# Swapping side chains in a minibinder against lumazine synthase

The target is 6,7-dimethyl-8-ribityllumazine synthase from Candidatus Falkowbacteria.

Target sequence: MKSNKKIKIAIVAANFYPGITGRLISGARTVLRTAGVLEKNITVQLVPGCFELPLACQKMAQRKTCDALIALGCAIRGETDHYTYIAQGMTHGIMDVMLKYDKPIGFGVILVDSRKLALARSGAKINYGAGAAQAALAILHNKE

Starting binder sequence: SPLAANIKILKKYMRLVKKLIKKVEKKAKKSNDKELKKELKALKKYYDRLKDFLDFLQEEKKKENS

Co-folded model of the target and the binder:
């Protein structure tokens, strides 16, 4: 296993649902710390909502001191205005940034029909933030 | 259409993740490394989440055609 002490990670988190976003950030940070990523090498950038994730990810991905990103957020159908447009625009934008800058972006955005499902995906057993952090590290470790 | 473009780029990303899963799977078999097995499990879960999201986008695209 390669050392993670020098890896620099940007967490970009949409804070429209602060309780859920906080749980996603906590899950991601726990994975990173357990894997040996130093706290000083983890940056957390908050944005108001999922619509703002692509630009913020792009700004972080442009930095030479950013090796990988983790995009976090939550949108709930029926509660989040323009849910479908946000999900579409966010997805395309994040994937474009990842391919343009050749940097992993772990995708940890909850897209669900209820708060109950959002809470279930940001809990102790299942945490999309933790999963996104694990994916970002795995992609970094296995790059050719 | 915007949804068609989103579906296309997501499928491209999913193919890259699937290739990575195969690469890690081979490494994990040869090394019997517990950390590689954890990475493999995480990548498979991640791929399944991307697949669920692809299904969502494809359902939204059907609404455009109705």
């Amino acid at each position: 296993m390669k050392s993670n002490k020098k890896i620099k990670i940007a967490i970009v988190a949409a804070n429209f649902y602060p309780g859920i976003t906080g749980r996603l950030i906590s899950g991601a940070r726990t994975v990173l710390r357990t894997a040996g990523v130093l706290e000083k090498n983890i940056t957390v950038q908050l944005v108001p909502g999922c619509f703002e994730l692509p630009l913020a990810c792009q700004k972080m991905a442009q930095r030479k001191t950013c090796d990988a990103l983790i995009a976090l957020g939550c949108a709930i159908r029926g509660e989040t205005d323009h849910y479908t447009y946000i999900a579409q625009g966010m997805t395309h934008g994040i994937m474009d940034v990842m391919l343009k800058y050749d940097k992993p972006i772990g995708f940890g955005v909850i897209l669900v029909d209820s708060r109950k499902l959002a809470l279930a995906r940001s809990g102790a057993k299942i945490n999309y933030g933790a999963g996104a952090a694990q994916a970002a590290l795995a992609i970094l470790h296995n790059k050719e | 259409s915007p949804l068609a473009a989103n579906i296309k780029i997501l499928k491209k990303y999913m193919r890259l993740v699937k290739k990575l899963i195969k690469k890690v799977e081979k490494k994990a078999k040869k090394s019997n490394d517990k950390e590689l097995k954890k990475e493999l499990k995480a990548l498979k879960k991640y791929y399944d989440r991307l697949k669920d999201f692809l299904d969502f986008l494809q359902e939204e695209k059907k609404k455009e055609n109705s």

All structures and binding effects described here are computer predictions, not laboratory measurements.

## Trial 1

L3F enlarges Leu3 in the binder's first helix. Its contacts are unknown, since the starting design has no reliable placement on the target. Does predicted binding drop?

No, it holds about steady. The variant cannot be placed reliably either, so the starting design remains the parent sequence, the best so far and the basis for the next trial.

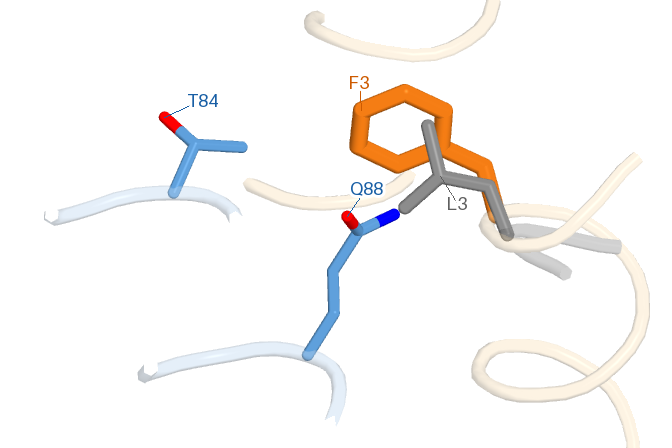
L3F beside target Thr84 and Gln88, with the old side chain gray, the new one orange and target residues blue. Each close-up shows one of several predicted models, with close polar atoms joined by dashes; the text counts only contacts that most of the models share.

## Trial 2

Suppose V24A trims the binder's Val24, a first-helix residue with no established partner. What happens to binding?

Predicted binding decreases, and the swap is dropped. Neither design docks convincingly, so contacts cannot explain the decline.

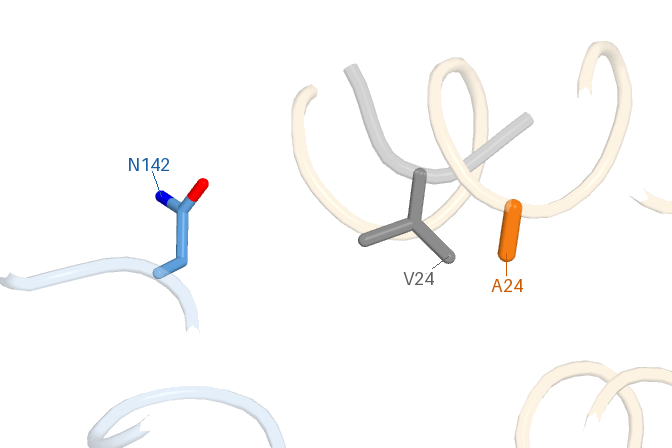
V24A beside target Asn142.

## Trial 3

E35D/E39V alters two glutamates in the binder's second helix, neither with known contacts. In what direction, if any, would binding move?

Downward, according to the prediction, so both glutamates stay. The binder's position remains uncertain, and neither swap can be blamed individually.

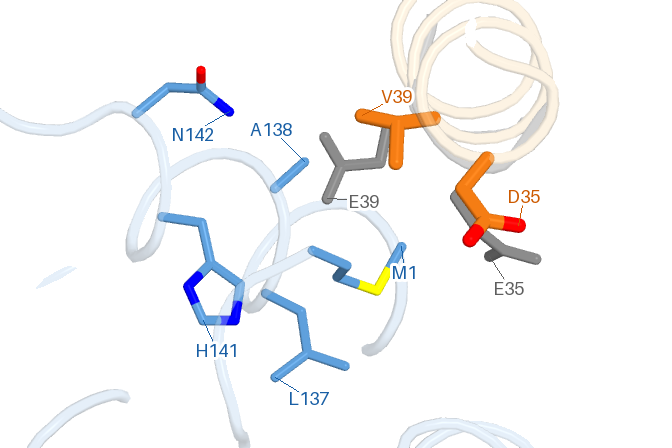
E35D/E39V with target Met1, Leu137, Ala138, His141 and Asn142.

## Trial 4

The binder's Lys12, in the first helix, has no assignable partner. If the binder carried K12R, would binding get stronger?

No, it is predicted to stay about the same. Arginine preserves the positive charge and leaves the docking unresolved. The parent sequence stands.

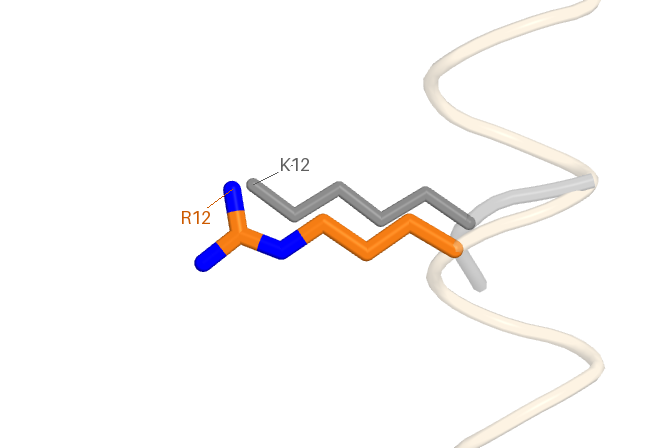
K12R, with no target residue near enough to draw.

## Trial 5

A5E puts a negative charge in place of the binder's Ala5, a first-helix residue whose contacts are unknown. Is it likely to hurt the interaction?

No, the modelled interaction is about the same. There is still no dependable complex to interpret, and Ala5 stays.

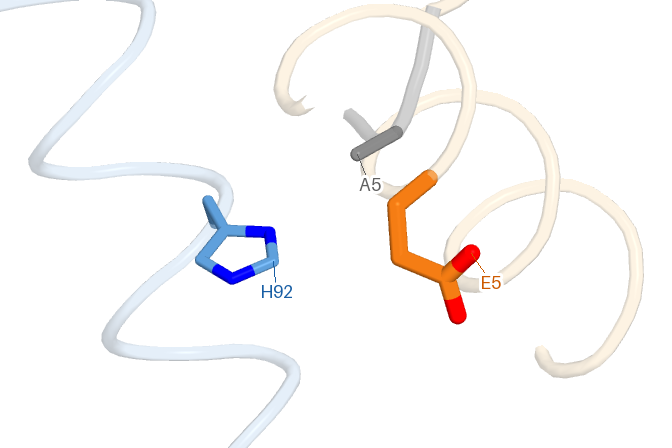
A5E beside target His92.

## Trial 6

N6V/L57F replaces Asn6 in the binder's first helix and Leu57 in its second, neither with established contacts. Is the predicted effect on affinity enhancing, neutral or detrimental?

Enhancing, by a large margin, and this variant becomes the parent sequence. The binder now docks with confidence. Its Val6 rests against target Gln88, Thr91 and His92, while its Phe57 meets Ala87, Gln88 and Thr91 on the same target helix.

Trading a polar amide for a nonpolar branch and adding a broad aromatic ring plausibly lets both binder helices grip one patch. The swaps arrive together, so neither earns the credit alone.

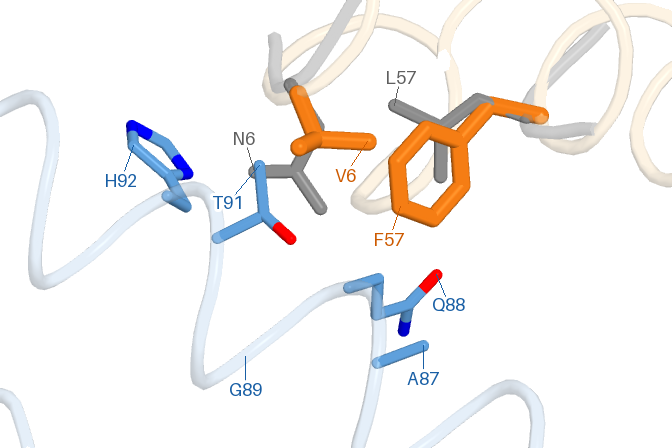
N6V/L57F with target Ala87, Gln88, Gly89, Thr91 and His92.

## Trial 7

Y46W/F53V changes two aromatic residues in the binder's second helix. Tyr46 lies against target Phe107 and Ala135 and hydrogen-bonds to the Phe107 backbone, while Phe53 touches target Phe107 and Leu111. Does predicted binding drop?

Yes, it drops, and the pair is discarded. The binder's Trp46 keeps the tyrosine's contacts and adds target Gly106 and Ile139, but its Val53 reaches only target Leu111. Elsewhere, binder Leu10 and Leu50 gain packing, while binder Lys23 loses its hydrogen bond to the target's Asn142 backbone. Tryptophan's bulk may shift the fit, or valine may be too short; this trial cannot separate the two.

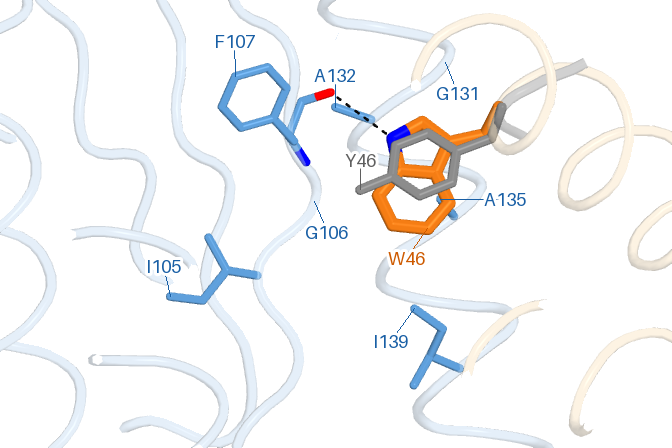
Y46W among target residues including Gly106, Phe107, Ala135 and Ile139.

## Trial 8

Suppose P2A/I9Y goes into the binder's first helix, where Pro2 grazes target Gln88 and Ile9 nestles among target His92, Met95, Asp96 and Leu99. What happens to binding?

Modelled binding decreases, so the parent sequence is kept. Binder Ala2 still only brushes the target, and Tyr9 retains isoleucine's partners while adding a hydrogen bond to target Asp96. These contacts do not explain the loss, but they show that an extra hydrogen bond need not make a better design.

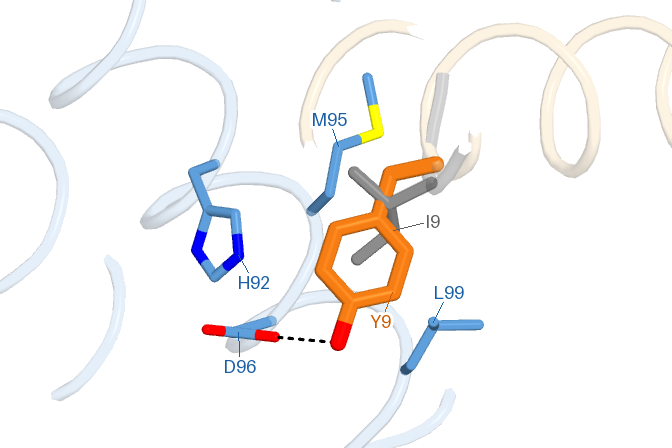
I9Y with target His92, Met95, Asp96 and Leu99.

## Trial 9

The binder's Leu10, in the first helix, just reaches target Met95. In what direction, if any, would L10F move binding?

In no clear direction: the prediction stays put, and Leu10 is retained. The new ring contacts target Thr91, Met95 and Phe107, and binder Tyr13, Leu20 and Phe56 also gain contacts. However, binder Val24 and Glu39 lose some at target His141 and Asn142, so gains and losses may cancel.

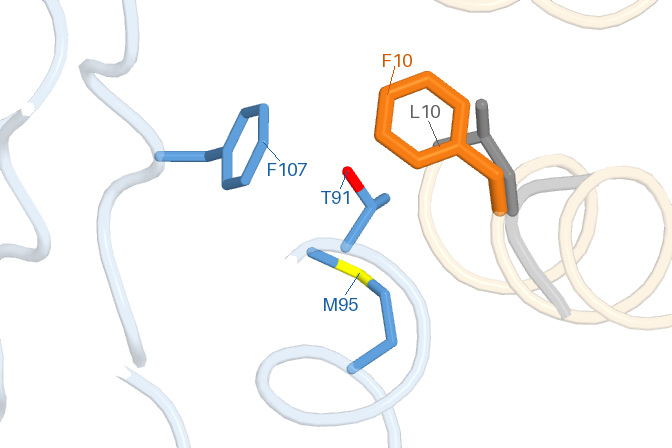
L10F with target Thr91, Met95 and Phe107.

## Trial 10

The binder's Glu39, in the second helix, sits against target Ala138 and His141 and hydrogen-bonds to His141 and Asn142. If the binder carried E39D, would binding get stronger?

Yes, it is predicted to strengthen, and E39D joins the parent sequence. Aspartate has the same partners, so the contacts alone do not explain the gain. Being one carbon shorter, it may give up less freedom of movement when it forms those hydrogen bonds.

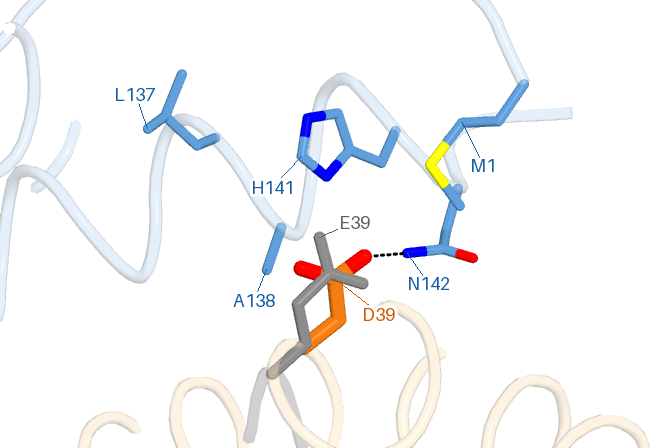
E39D with target Met1, Leu137, Ala138, His141 and Asn142.

## Trial 11

D39I/R49L removes two charges from the binder's second helix. Asp39 touches target Ala138 and hydrogen-bonds to target His141 and Asn142, while Arg49 leans on target Tyr128. Is the pair likely to hurt the interaction?

Yes, the predicted damage is large, and neither swap is kept. Binder Leu49 still meets target Tyr128, but binder Ile39 loses the hydrogen bonds and only skims target Met1, Gln134 and Ala138. Losing that polar anchor is a likely cause, although removing the arginine may contribute.

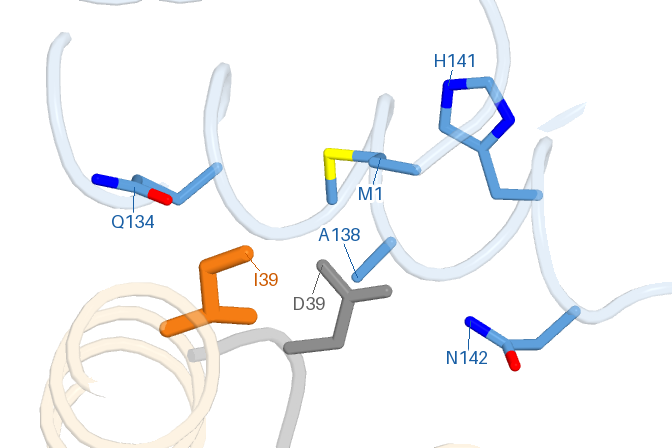
D39I with target Met1, Gln134, Ala138, His141 and Asn142.

## Trial 12

R49Q puts a neutral amide where the binder's Arg49 rests on target Tyr128. Is the predicted effect on affinity enhancing, neutral or detrimental?

Detrimental, so Arg49 stays. Glutamine keeps the tyrosine contact and hydrogen-bonds to the target's Phe107 backbone, while binder Tyr46 gains a bond to the target's Ile105 backbone. These additions apparently do not make up for arginine, whose long, positively charged side chain may suit the aromatic ring better.

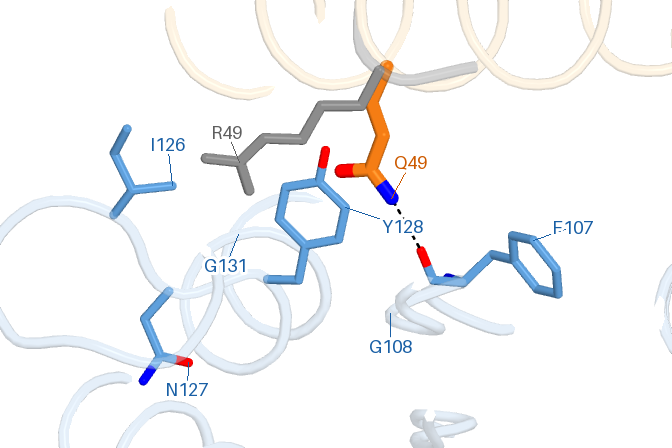
R49Q among target residues including Phe107, Asn127 and Tyr128.

## Trial 13

In the current parent sequence, the binder's Phe53 contacts target Phe107, Val109 and Leu111. Judge the F53L variant: does predicted binding drop?

No, it climbs, and F53L is carried forward. Leucine touches only target Phe107, so added contact is not the explanation. A smaller hydrophobic side chain may let the helix settle more comfortably. The valine in trial 7 misses Phe107, though its companion swap clouds that comparison.

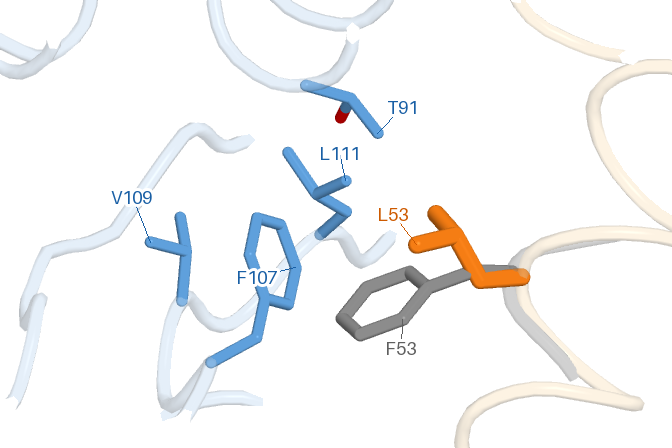
F53L with target Thr91, Phe107, Val109 and Leu111.

## Trial 14

Suppose R49E reverses the charge of the binder's Arg49, which lies against target Tyr128. What happens to binding?

Computed binding decreases, and the swap is rejected. Glutamate still touches the tyrosine, so contact alone seems insufficient. Together with R49Q, this suggests a preference for arginine's charge, reach or flat guanidinium group.

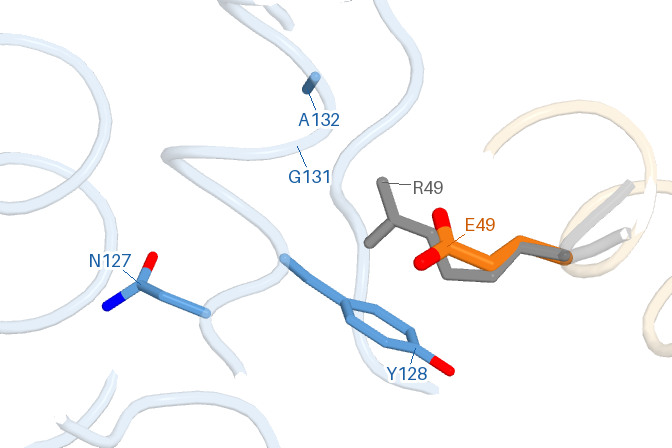
R49E with target Asn127, Tyr128, Gly131 and Ala132.

## Trial 15

The binder's Lys38, in the second helix, makes no lasting contact with the target. In what direction, if any, would K38A move binding?

Neither way: predicted binding stays about level, and the parent sequence is unchanged. Alanine finds no regular partner either, which probably explains the indifference.

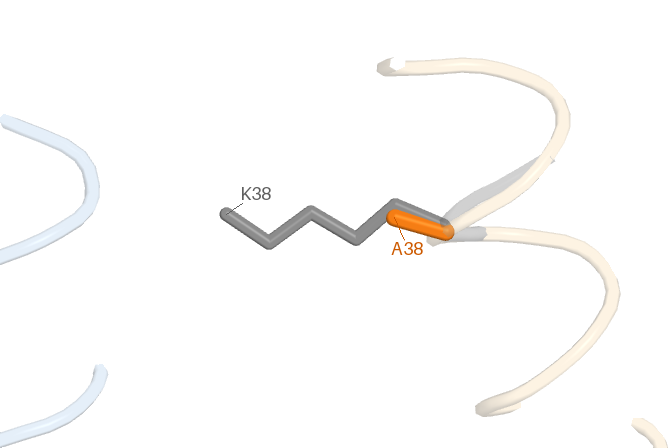
K38A, with no target residue near enough to draw.

## Trial 16

L10V/V24A shrinks two residues in the binder's first helix. Leu10 brushes target Met95, and Val24 rests on target Asn142. Would binding get stronger?

No, it is expected to stay about the same, and neither swap is adopted. Binder Val10 sits more firmly on target Met95, and binder Tyr13 gains a hydrogen bond to the target's Ile105 backbone. Meanwhile, binder Ala24 loses touch with target Asn142, and binder Lys23 loses its bond to that residue's backbone. The changes may offset each other.

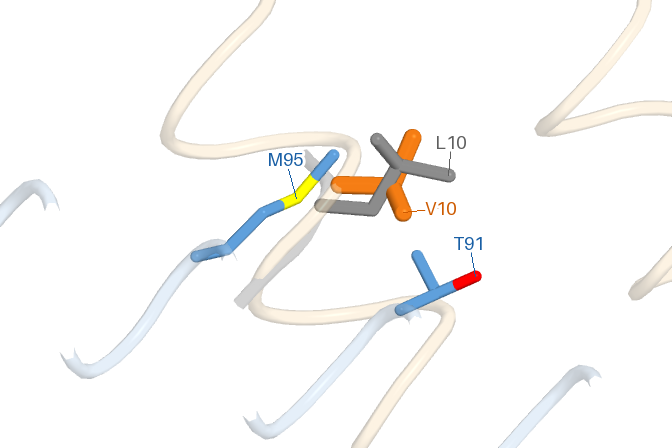
L10V with target Thr91 and Met95.

## Trial 17

E35K reverses the charge of the binder's Glu35, a second-helix residue touching target Met1. Is it likely to hurt the interaction?

No, the predicted interaction hardly changes, and Glu35 stays. Lysine has no persistent partner, suggesting that this contact with the tip of the target chain contributes little.

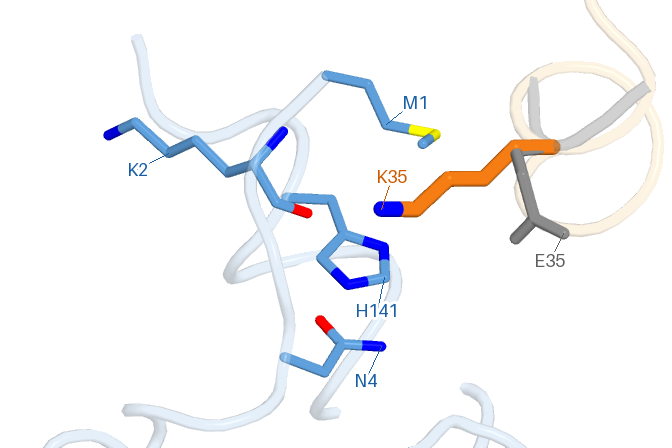
E35K with target Met1, Lys2, Asn4 and His141.

## Trial 18

A42E/R49Q alters the binder's second helix, where Ala42 meets target Gln134 and Arg49 meets target Tyr128. Is the predicted effect on affinity enhancing, neutral or detrimental?

Detrimental, so the parent sequence stands. Binder Glu42 keeps alanine's partner, while binder Gln49 only grazes target Phe107 and Tyr128. R49Q is unfavorable alone in trial 12 and could account for this decline, leaving the effect of A42E unknown.

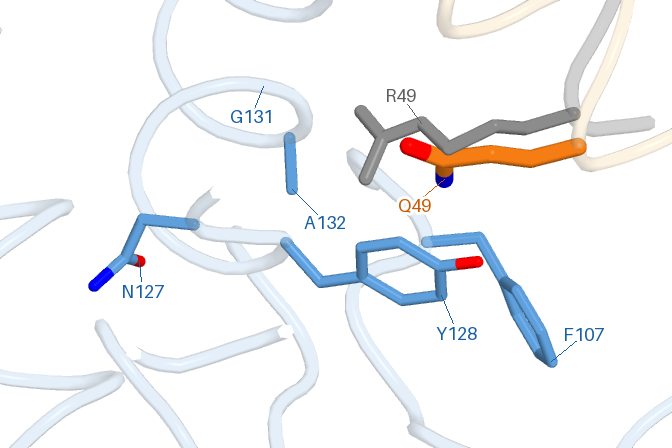
R49Q with target Phe107, Asn127, Tyr128, Gly131 and Ala132.

## Trial 19

L3F/V24W adds aromatic bulk near both ends of the binder's first helix, where Leu3 touches target Gln88 and Val24 touches target Asn142. Does predicted binding drop?

Yes, it drops, and the pair is set aside. Binder Phe3 adds target Thr84, and binder Pro2 gains contacts with target Gln88. At the other end, binder Trp24 meets target Ala138 instead of Asn142, and binder Lys23 bonds to that asparagine's side chain instead of its backbone. Binder Asp39 loses its contact with target Ala138 and its hydrogen bond to target His141. Tryptophan may be crowding the aspartate out, though this trial does not isolate it.

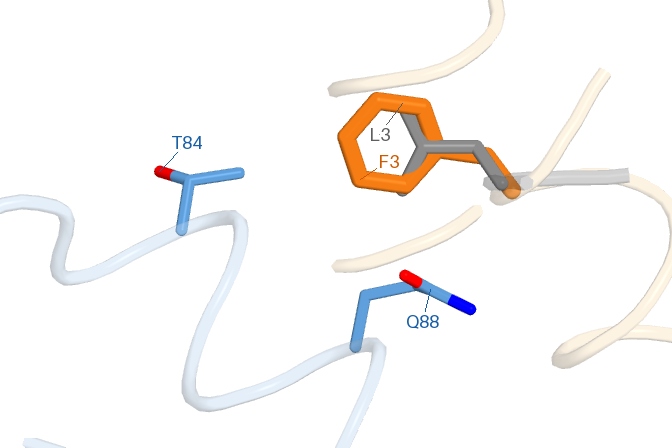
L3F beside target Thr84 and Gln88.

## The best design and what the target favors

The best design carries N6V/E39D/F53L/L57F. It has a confidently modelled interface and is predicted to bind far better than the start.

Final binder sequence: SPLAAVIKILKKYMRLVKKLIKKVEKKAKKSNDKELKKDLKALKKYYDRLKDLLDFFQEEKKKENS

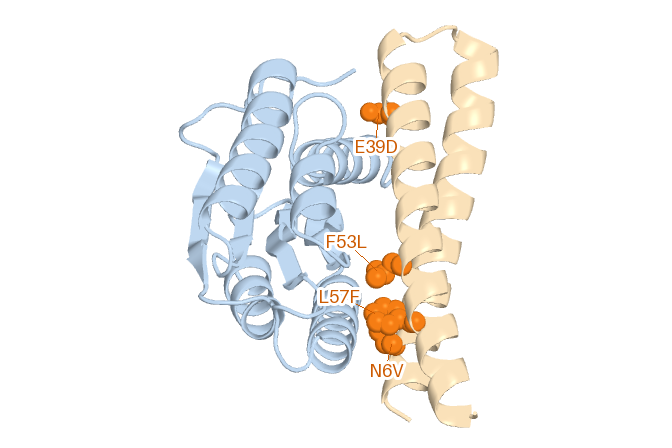
The final complex, with the target pale blue, the binder pale orange and side chains that differ from the start as orange spheres.

The predictions favor nonpolar side chains against the target helix around Gln88 and Thr91, where binder Val6 and Phe57 together bring the largest gain. Binder Ile9 and Tyr13 extend the packing over target Met95. At target Phe107, the favored arrangement is binder Tyr46, bonded to the backbone, with leucine rather than phenylalanine at binder position 53.

The predictions also favor a short hydrogen-bonding acid, binder Asp39, facing target His141 and Asn142, and binder Arg49 against target Tyr128. Binder Glu60 forms a salt bridge with target Arg77, though no trial tests its value. Binder positions 10, 35 and 38 tolerate the swaps tried in the docked designs.

On this computed evidence, avoid glutamine or glutamate at binder position 49. Hydrophobic residues at 39 and bulkier aromatics at 9, 24 or 46 also look unfavorable, with less certainty because each appears only alongside another swap.